# Engineering an antibody Fv against the molybdopterin synthase sulfur carrier subunit

The target is the eukaryotic molybdopterin synthase sulfur carrier subunit, a small protein that delivers sulfur during molybdenum cofactor synthesis.

Target sequence: MRIKVLFFAKSREVAGLSEQVFELADGGNTEDLLHQIISAHPGLENVMKSCVFAVNQEYVRPCDKEPLKEGDEVAIIPPLSGG

Starting Fv: VH: EVKLEESGGGLVQPGGSMKLSCAASGFTIEYNPIDWVRQSPEKGLEWVAEIRDQENGYAIHYAESVKGRFTVSRDDSKSSVYLQMNSLRAEDTGIYYCSGYGLKYWGQGTLVTVSA VL: QVVLTQSPGIMSASPGEKVTITCSASSSVDAIYWFQQKPGTSPKLWIYSTFRLISGVPARFRGSGSGTSYSLTISRMEAEDAATYYCQQRDDNTKTFGGGTKLEIK

In silico complex, binder last:
């Protein structure tokens, strides 16, 4: 299944892209997607420690293992700096 | 179901050449980087090369030990990646794996033996 | 290039025992990845991004560390955990492995 990822702020600067399509194995979830994002962009290792996902505009943590489906859009949401 | 299958291994003399193939099924490699990793009793696991997907400009990286001798390539229409190995040395002997999804899925490996 | 040194090279543990395997890097890295391999099988990615367990990996496994010092810990050894474990770094688009730690069950 194919997932569209949108990069913002620091994640966009590091990735060098505003968006990217990833292919996950069937039955993949948000944790599998995180692994693929970091594998494609090793420079995101530290950035992704504090980011969350917005899956079709709903906030999810990667560790929630939220199921994904063909054509889902996932945004990388940076944390609020300083609170 | 994600599957990777290596082929093309065998016996080759030092200084010889060999081409390995990696066929992927259950996913398309168009959006996936593919890595080659080899294993020997003496060295354990040794990363050899990667070739990245189209959205990462098909960037290619090699381990220092194989630079100038090995060439990786891909054919997305055939869901295949290749490793051309030239000027082979005894130290290149090992089981060669291809791996996808950031080294999550591995084939069964193909044995390459470089011996006189 | 980054060199990874694993310690110990070989160890044994009794069922229920806490196990710690270390991975030292020659220079600072952003993360360490861990692989498990049993005889006659391909390696399996076990822990990614230092502490994140691959789906299906038992919760008794933990990854930790930063900079040049990383570890894999099993809180309570089980017979199925006997395997060889490799650490790996992925900085600078190179992906070097450590030499491996063979973990045996007593």
């Amino acid at each position: 299944m194919r997932i569209k990822v949108l990069f913002f702020a620091k994640s966009r600067e590091v990735a060098g892209l505003s968006e990217q399509v990833f292919e996950l194995a069937d039955g993949g979830n948000t944790e599998d997607l995180l692994h693929q994002i970091i594998s494609a962009h090793p420079g995101l290792e530290n950035v992704m420690k504090s980011c969350v996902f917005a899956v079709n505009q709903e906030y999810v943590r990667p560790c929630d293992k939220e199921p994904l489906k063909e054509g889902d859009e996932v945004a990388i949401i940076p944390p609020l700096s300083g609170g | 179901e994600v599957k990777l299958e290596e082929s093309g291994g065998g016996l080759v003399q030092p200084g010889g050449s060999m081409k390995l193939s990696c066929a992927a099924s259950g996913f398309t490699i168009e959006y996936n980087p593919i890595d080659w990793v080899r294993q020997s009793p003496e060295k354990g696991l040794e990363w050899v090369a990667e070739i990245r997907d189209q959205e990462n400009g098909y960037a290619i990286h090699y381990a220092e030990s194989v630079k100038g001798r090995f060439t990786v390539s891909r054919d997305d229409s055939k869901s295949s990646v290749y490793l051309q190995m030239n000027s082979l040395r005894a130290e290149d002997t090992g089981i060669y794996y291809c791996s996808g999804y950031g080294l999550k899925y591995w084939g069964q490996g193909t044995l390459v033996t470089v011996s006189a | 290039q980054v060199v990874l040194t694993q310690s110990p090279g070989i160890m044994s543990a009794s069922p229920g025992e806490k196990v710690t395997i270390t991975c030292s890097a020659s220079s600072s890295v952003d993360a360490i990845y861990w692989f498990q391999q049993k005889p006659g099988t391909s390696p399996k990615l076990w822990i990614y991004s230092t502490f994140r367990l691959i789906s299906g990996v038992p919760a008794r496994f933990r990854g930790s560390g930063s900079g040049t010092s990383y570890s894999l810990t099993i809180s309570r050894m089980e017979a199925e955990d006997a395997a060889t474990y490799y650490c790996q770094q992925r900085d600078d688009n190179t992906k070097t492995f450590g030499g491996g730690t063979k973990l045996e069950i007593k």

The site combines a strand edge around Gln20 to Leu24, facing VH, with a helical surface from Glu31 to Lys49, shared between VH and VL. Numbering is sequential along each chain, and antibody residues are labeled VH or VL. All structures and outcomes are computed, with effects judged by comparing predicted interfaces rather than by measurement. Each step alters the running best, initially the starting Fv.

## Step 1: VL D30Y/A31N

VL D30Y/A31N is computed to be strongly unfavorable. Both original CDR-L1 residues rest against target Glu45, and VL Asp30 hydrogen-bonds to target Asn46. Larger side chains may crowd this spot, although the variant has no reliable pose to inspect.

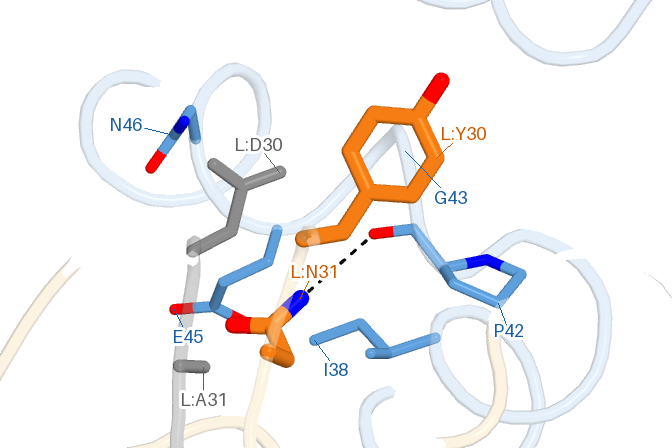
VL D30Y/A31N, with old side chains gray, new ones orange, and target residues, including Glu45 and Asn46, blue. In every panel, a dashed line is a polar contact in that particular model; the description keeps to bonds found in a majority of the models.

## Step 2: VH N32S and VL Y48V

VH N32S with VL Y48V comes out far behind in the prediction. VH Asn32 only grazes the target, but framework VL Tyr48 lies along target Glu31, Leu34 and His35, hydrogen-bonding to the Glu31 backbone. The new pose is uncertain, plausibly because valine supplies neither ring nor hydroxyl.

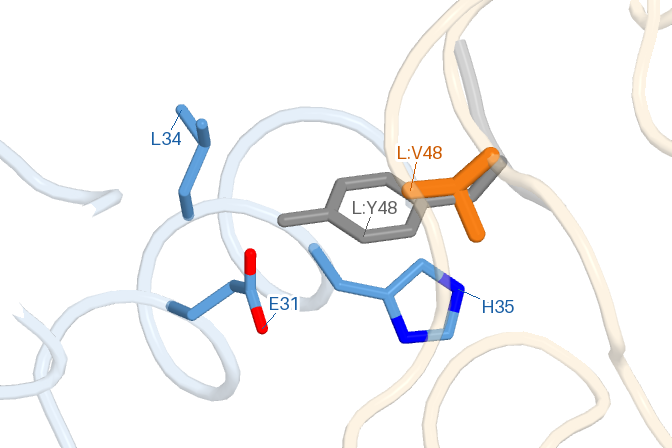
VL Y48V overlaid on the earlier pose, beside target Glu31, Leu34 and His35.

## Step 3: VH Y101L/Y105S and VL S55L

Combining VH Y101L/Y105S and VL S55L is computed to be very unfavorable, leaving no dependable pose. In CDR-H3, VH Tyr101 hydrogen-bonds to the target backbone at Glu23 and Ala25, while VL Ser55 bonds to target Glu31. Leucine side chains can do neither. VH Tyr105 merely brushes target Ala25.

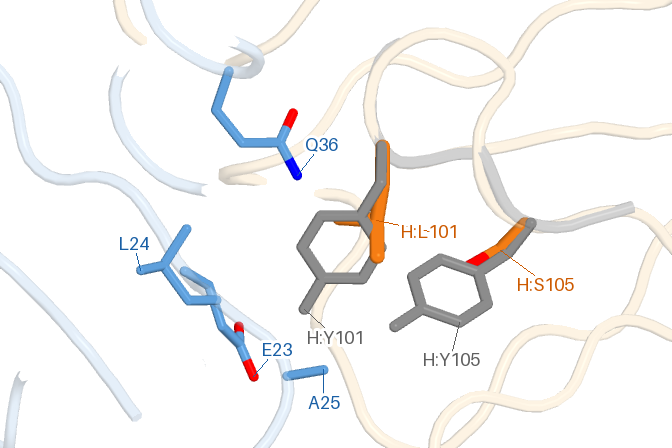
VH Y101L/Y105S overlaid on the earlier pose, near target Glu23, Ala25 and Gln36.

## Step 4: VH F27Y/T28I and VL Y33D

The prediction puts VH F27Y/T28I with VL Y33D far behind. VH Phe27 is peripheral, but the other changes remove hydroxyls that bond VH Thr28 to target Glu23 and VL Tyr33 to target Glu45. Aspartate might also repel that glutamate, though the geometry is unresolved.

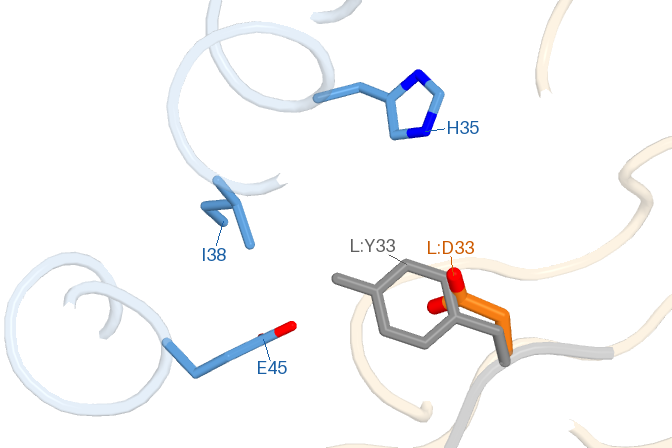
VL Y33D overlaid on the earlier pose, with target His35, Ile38 and Glu45.

## Step 5: VH F27L and VL R90S

VH F27L with VL R90S is computed to be unfavorable. VH Phe27 hardly meets target Glu23, whereas VL Arg90 reaches from CDR-L3 to hydrogen-bond with target Ser39. Serine is probably too short to substitute, but the variant cannot be placed reliably.

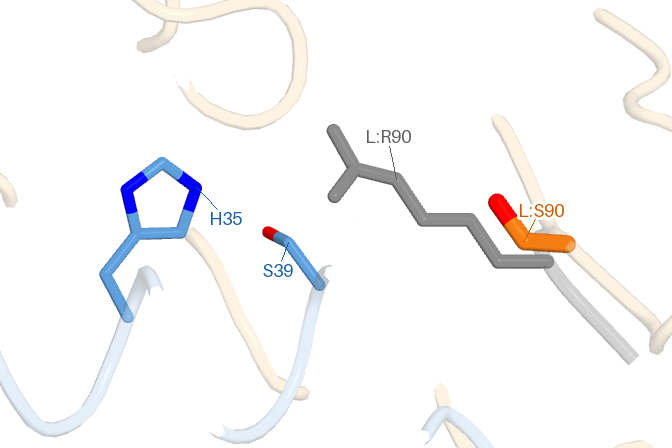
VL R90S near target His35 and Ser39.

## Step 6: VH P33Q/E55S

VH P33Q/E55S comes out ahead in the prediction and becomes the running best. VH Gln33 lightly touches target Ser39 and Ala40, where proline has no steady contact. VH Ser55 stays against target Gln20 but gives up glutamate's contacts with Val21.

Elsewhere, VH Glu30 gains a salt bridge to target Arg2, VH Tyr31 leaves target Glu23, and VH Tyr101 trades its bond to target Ala25 for one from its backbone to Gln36. The benefit may lie in this wider resettling.

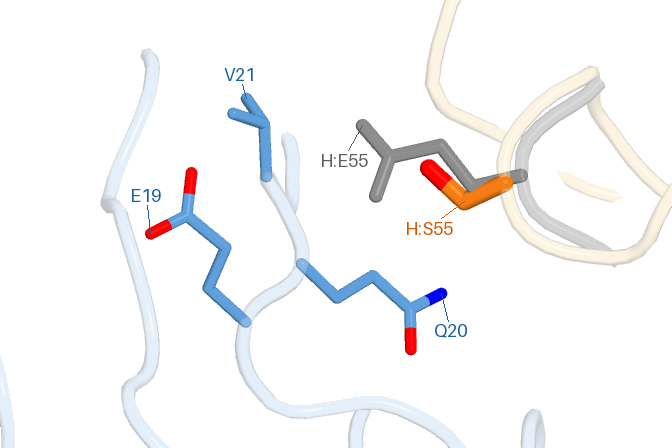
VH E55S beside target Glu19, Gln20 and Val21.

## Step 7: VL R52V/R90D

VL R52V/R90D is computed to be highly unfavorable, and its pose is unclear. VL Arg52 leans on target Leu34, and VL Arg90 bonds to target Ser39. Losing both long, positive side chains while adding an acid probably suits this glutamate-bearing surface poorly.

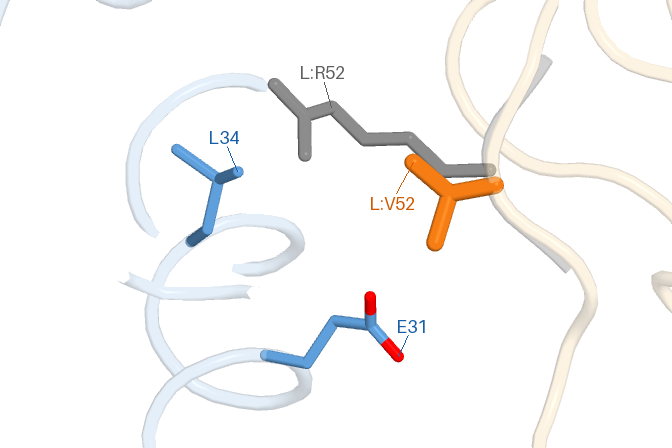
VL R52V overlaid on the earlier pose, beside target Glu31 and Leu34.

## Step 8: VH T28K/G102L

With VH T28K/G102L, the design falls far behind in the prediction. Lysine removes the hydroxyl bonded to target Glu23. VH Gly102 approaches closely enough to bond through its backbone to target His35, so leucine may not fit, although no trustworthy pose confirms this.

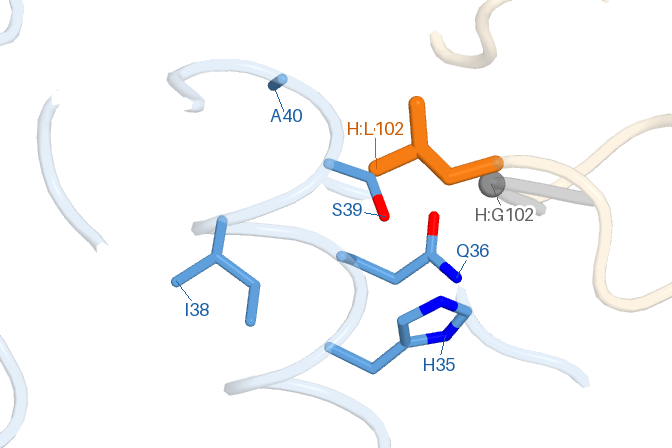
VH G102L overlaid on the earlier pose, near target His35, Gln36 and Ser39.

## Step 9: VH R52Q/Y101A/L103Q

VH R52Q/Y101A/L103Q is computed to be strongly unfavorable, with no settled placement. VH Arg52 bonds to the target Ala40 backbone, and VH Leu103 has no steady target contact. Alanine removes the VH Tyr101 ring from target Leu24 and Gln36, possibly leaving a central gap.

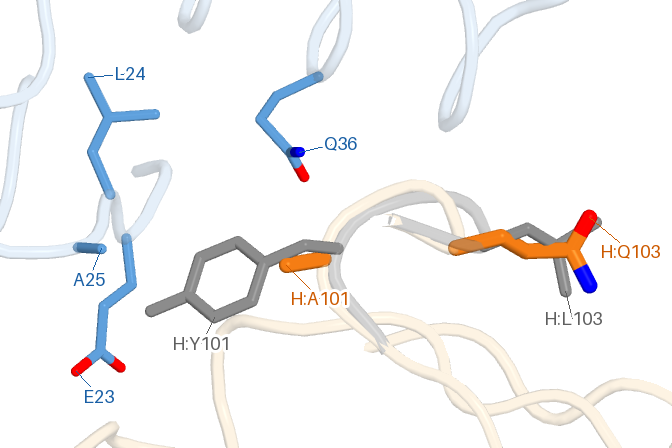
VH Y101A/L103Q overlaid on the earlier pose, near target Leu24 and Gln36.

## Step 10: VH D53P/Y101L and VL Y33F

VH D53P/Y101L with VL Y33F comes out far behind in the prediction. VH Leu101 keeps target Gln36 but loses Leu24, and VL Phe33, lacking a hydroxyl, loses the bond to target Glu45. VH Pro53 gives up faint strand contacts, and the VH Glu30 salt bridge disappears. New contacts with target Gln20 and Ala25 apparently do not compensate.

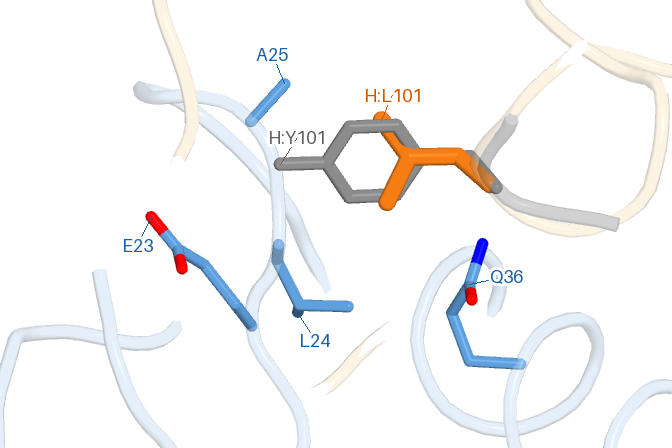
VH Y101L among target Glu23, Leu24, Ala25 and Gln36.

## Step 11: VH I29L/D53S

VH I29L/D53S is computed to be favorable and is carried forward. Neither position has much target contact before or after, suggesting an indirect effect on loop shape. Target Glu23 gains hydrogen bonds from VH Asn32, VH Tyr101 and the VH Thr28 backbone, while VH Glu30 releases target Arg2 and VH Asn56 loses its bond to target Gln20.

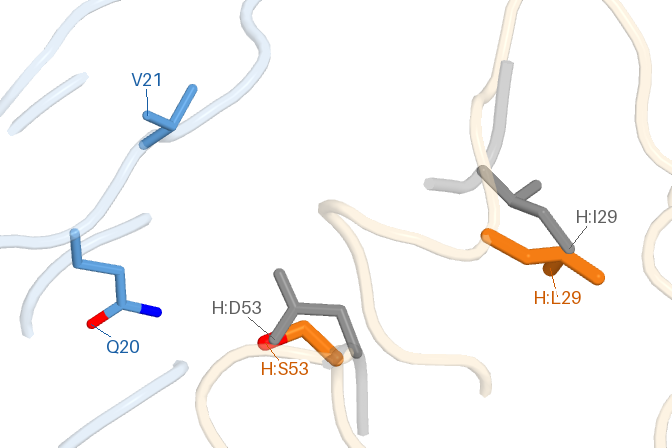
VH I29L/D53S with target Gln20 and Val21.

## Step 12: VL D30N/A31N

VL D30N/A31N lands far behind the running best in the prediction. VL Asn31 adds a hydrogen bond to target Glu45, but VL Asn30 loses aspartate's hold on target Glu45 and Asn46. VH contacts shift too, and the salt bridge from VH Lys104 to target Asp32 breaks. A new bond need not mean a net gain.

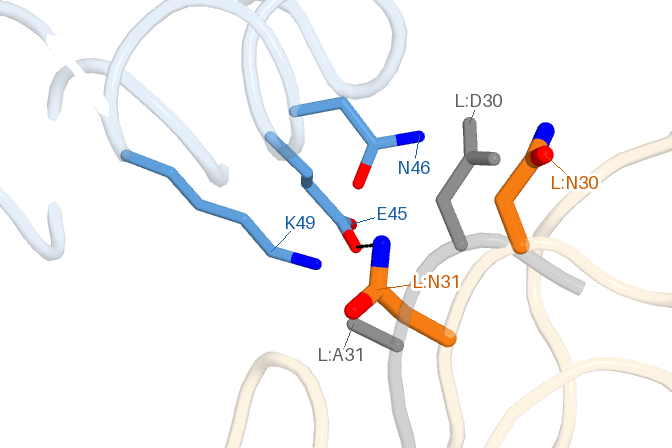
VL D30N/A31N near target Glu45, Asn46 and Lys49.

## Step 13: VL Y48T/R90E

VL Y48T/R90E is computed to be very unfavorable and yields no reliable pose. Threonine probably cannot cover target Glu31, His35 and Ile38 as VL Tyr48 does, and glutamate replaces the arginine at target Ser39 with an opposite charge.

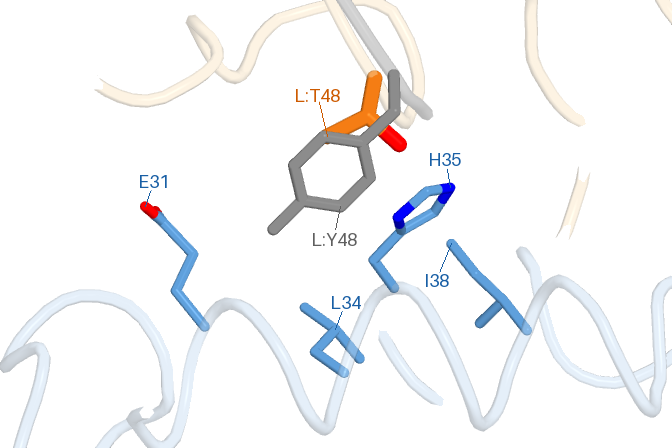
VL Y48T overlaid on the earlier pose, beside target Glu31, His35 and Ile38.

## Step 14: VH F27Y and VL Y48L

The prediction places VH F27Y with VL Y48L far behind. VL Leu48 retains target His35 but loses Glu31 and Ile38, suggesting that hydrophobicity alone is insufficient. VH Tyr27 makes no steady contact, and VH Tyr101 loses its bonds to target Glu23 and Gln36.

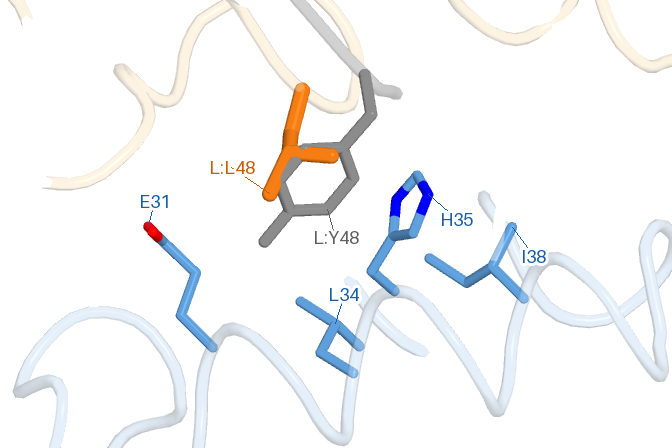
VL Y48L beside target Glu31, Leu34, His35 and Ile38.

## Step 15: VH N32H/R52Q/S55Q

VH N32H/R52Q/S55Q comes out ahead in the prediction and becomes the running best. VH His32 keeps the hydrogen bond to target Glu23 and adds packing against it. The longer VH Gln55 reaches beyond target Gln20 to Val21, bonding to its backbone.

VH Gln52 surrenders the bond to the target Ala40 backbone, but VH Asn56 takes it over and also bonds to target Gln20. VH Gln33 gains a bond to the target Ser39 backbone. Together these gains seem to outweigh VH Tyr101 losing target Glu23.

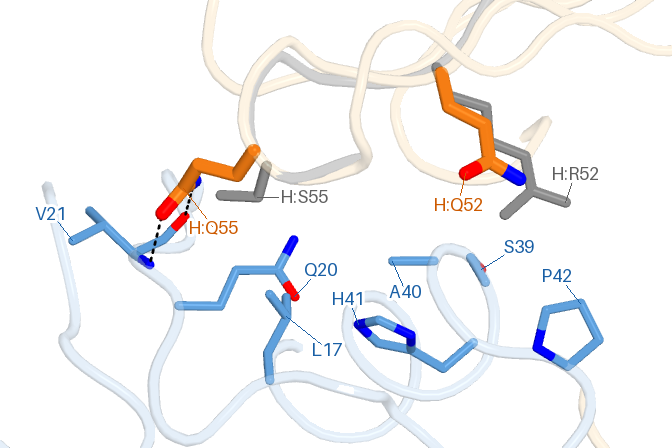
VH R52Q/S55Q near target Gln20, Val21, Ser39 and Ala40.

## Step 16: VH Q33P/Q54E and VL T94S

VH Q33P/Q54E with VL T94S is computed to be unfavorable. Proline cannot donate glutamine's hydrogen bond to the target Ser39 backbone, and VL Arg90 also loses its bond to that residue. The other changed positions have no steady target contact, making proline the likeliest cause.

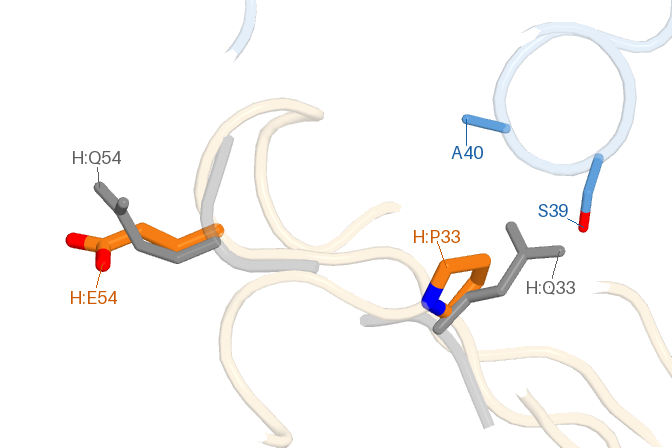
VH Q33P/Q54E with target Ser39 and Ala40.

## Step 17: VH F27L/Y31R

VH F27L/Y31R comes out behind in the prediction. VH Leu27 remains peripheral. VH Arg31 keeps tyrosine's contacts with target Val21 and Glu23 but puts positive charge near target Arg2, probably causing repulsion. VH Gln33 loses its bond to target Ser39 and VH Gln55 its packing against Val21, though VL Tyr48 gains target Leu34.

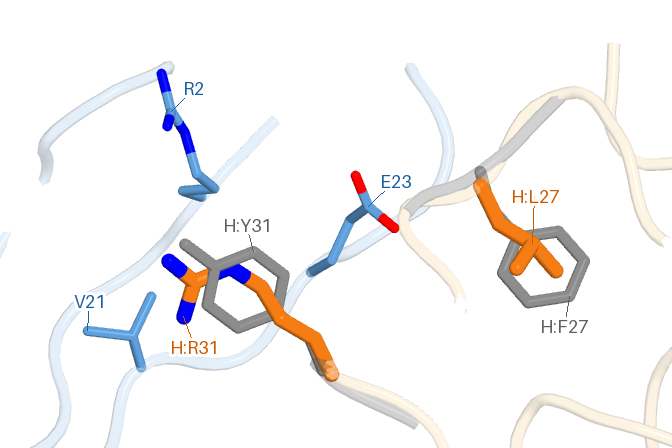
VH F27L/Y31R beside target Arg2, Val21 and Glu23.

## The resulting design

The overall best comes from step 15. It carries VH I29L/N32H/P33Q/R52Q/D53S/E55Q with VL unchanged, and it comes out far ahead of the start, with a confidently predicted interface.

Final Fv: VH: EVKLEESGGGLVQPGGSMKLSCAASGFTLEYHQIDWVRQSPEKGLEWVAEIQSQQNGYAIHYAESVKGRFTVSRDDSKSSVYLQMNSLRAEDTGIYYCSGYGLKYWGQGTLVTVSA VL: QVVLTQSPGIMSASPGEKVTITCSASSSVDAIYWFQQKPGTSPKLWIYSTFRLISGVPARFRGSGSGTSYSLTISRMEAEDAATYYCQQRDDNTKTFGGGTKLEIK

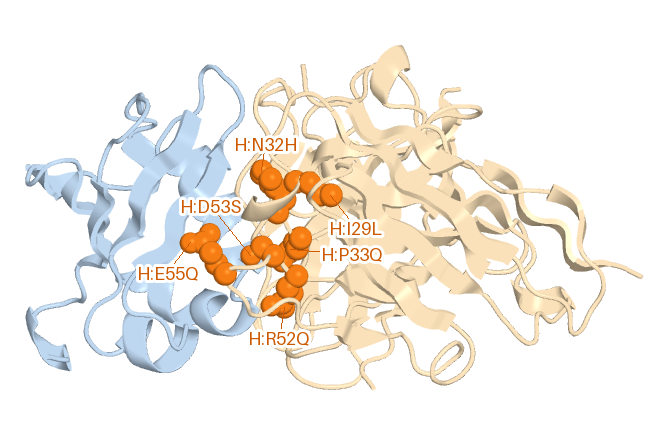
The final complex, with the target pale blue, the Fv pale orange, and side chains differing from the start as orange spheres.

## What this target wants from a binder

Because every step combines changes, individual preferences are inferences. Along the helical surface, the predictions favor tyrosines at VL 33, VL 48 and VH 101, which offer both broad packing and hydrogen bonds. They also favor keeping VH Gly102 and VL Ala31 small, VL Asp30 beside target Asn46, VL Arg90 at target Ser39, and positive VH Lys104 and VL Arg52 opposite target Asp32 and Glu31.

The predicted gains come from CDR-H1 and CDR-H2, where hydrogen-bonding side chains are favored: VH Thr28 and His32 for target Glu23, and VH Gln33, Gln55 and Asn56 for exposed target backbone. The predictions argue against replacing the interface tyrosines, adding bulk at close approaches, or placing like charges near target Arg2 and Glu45.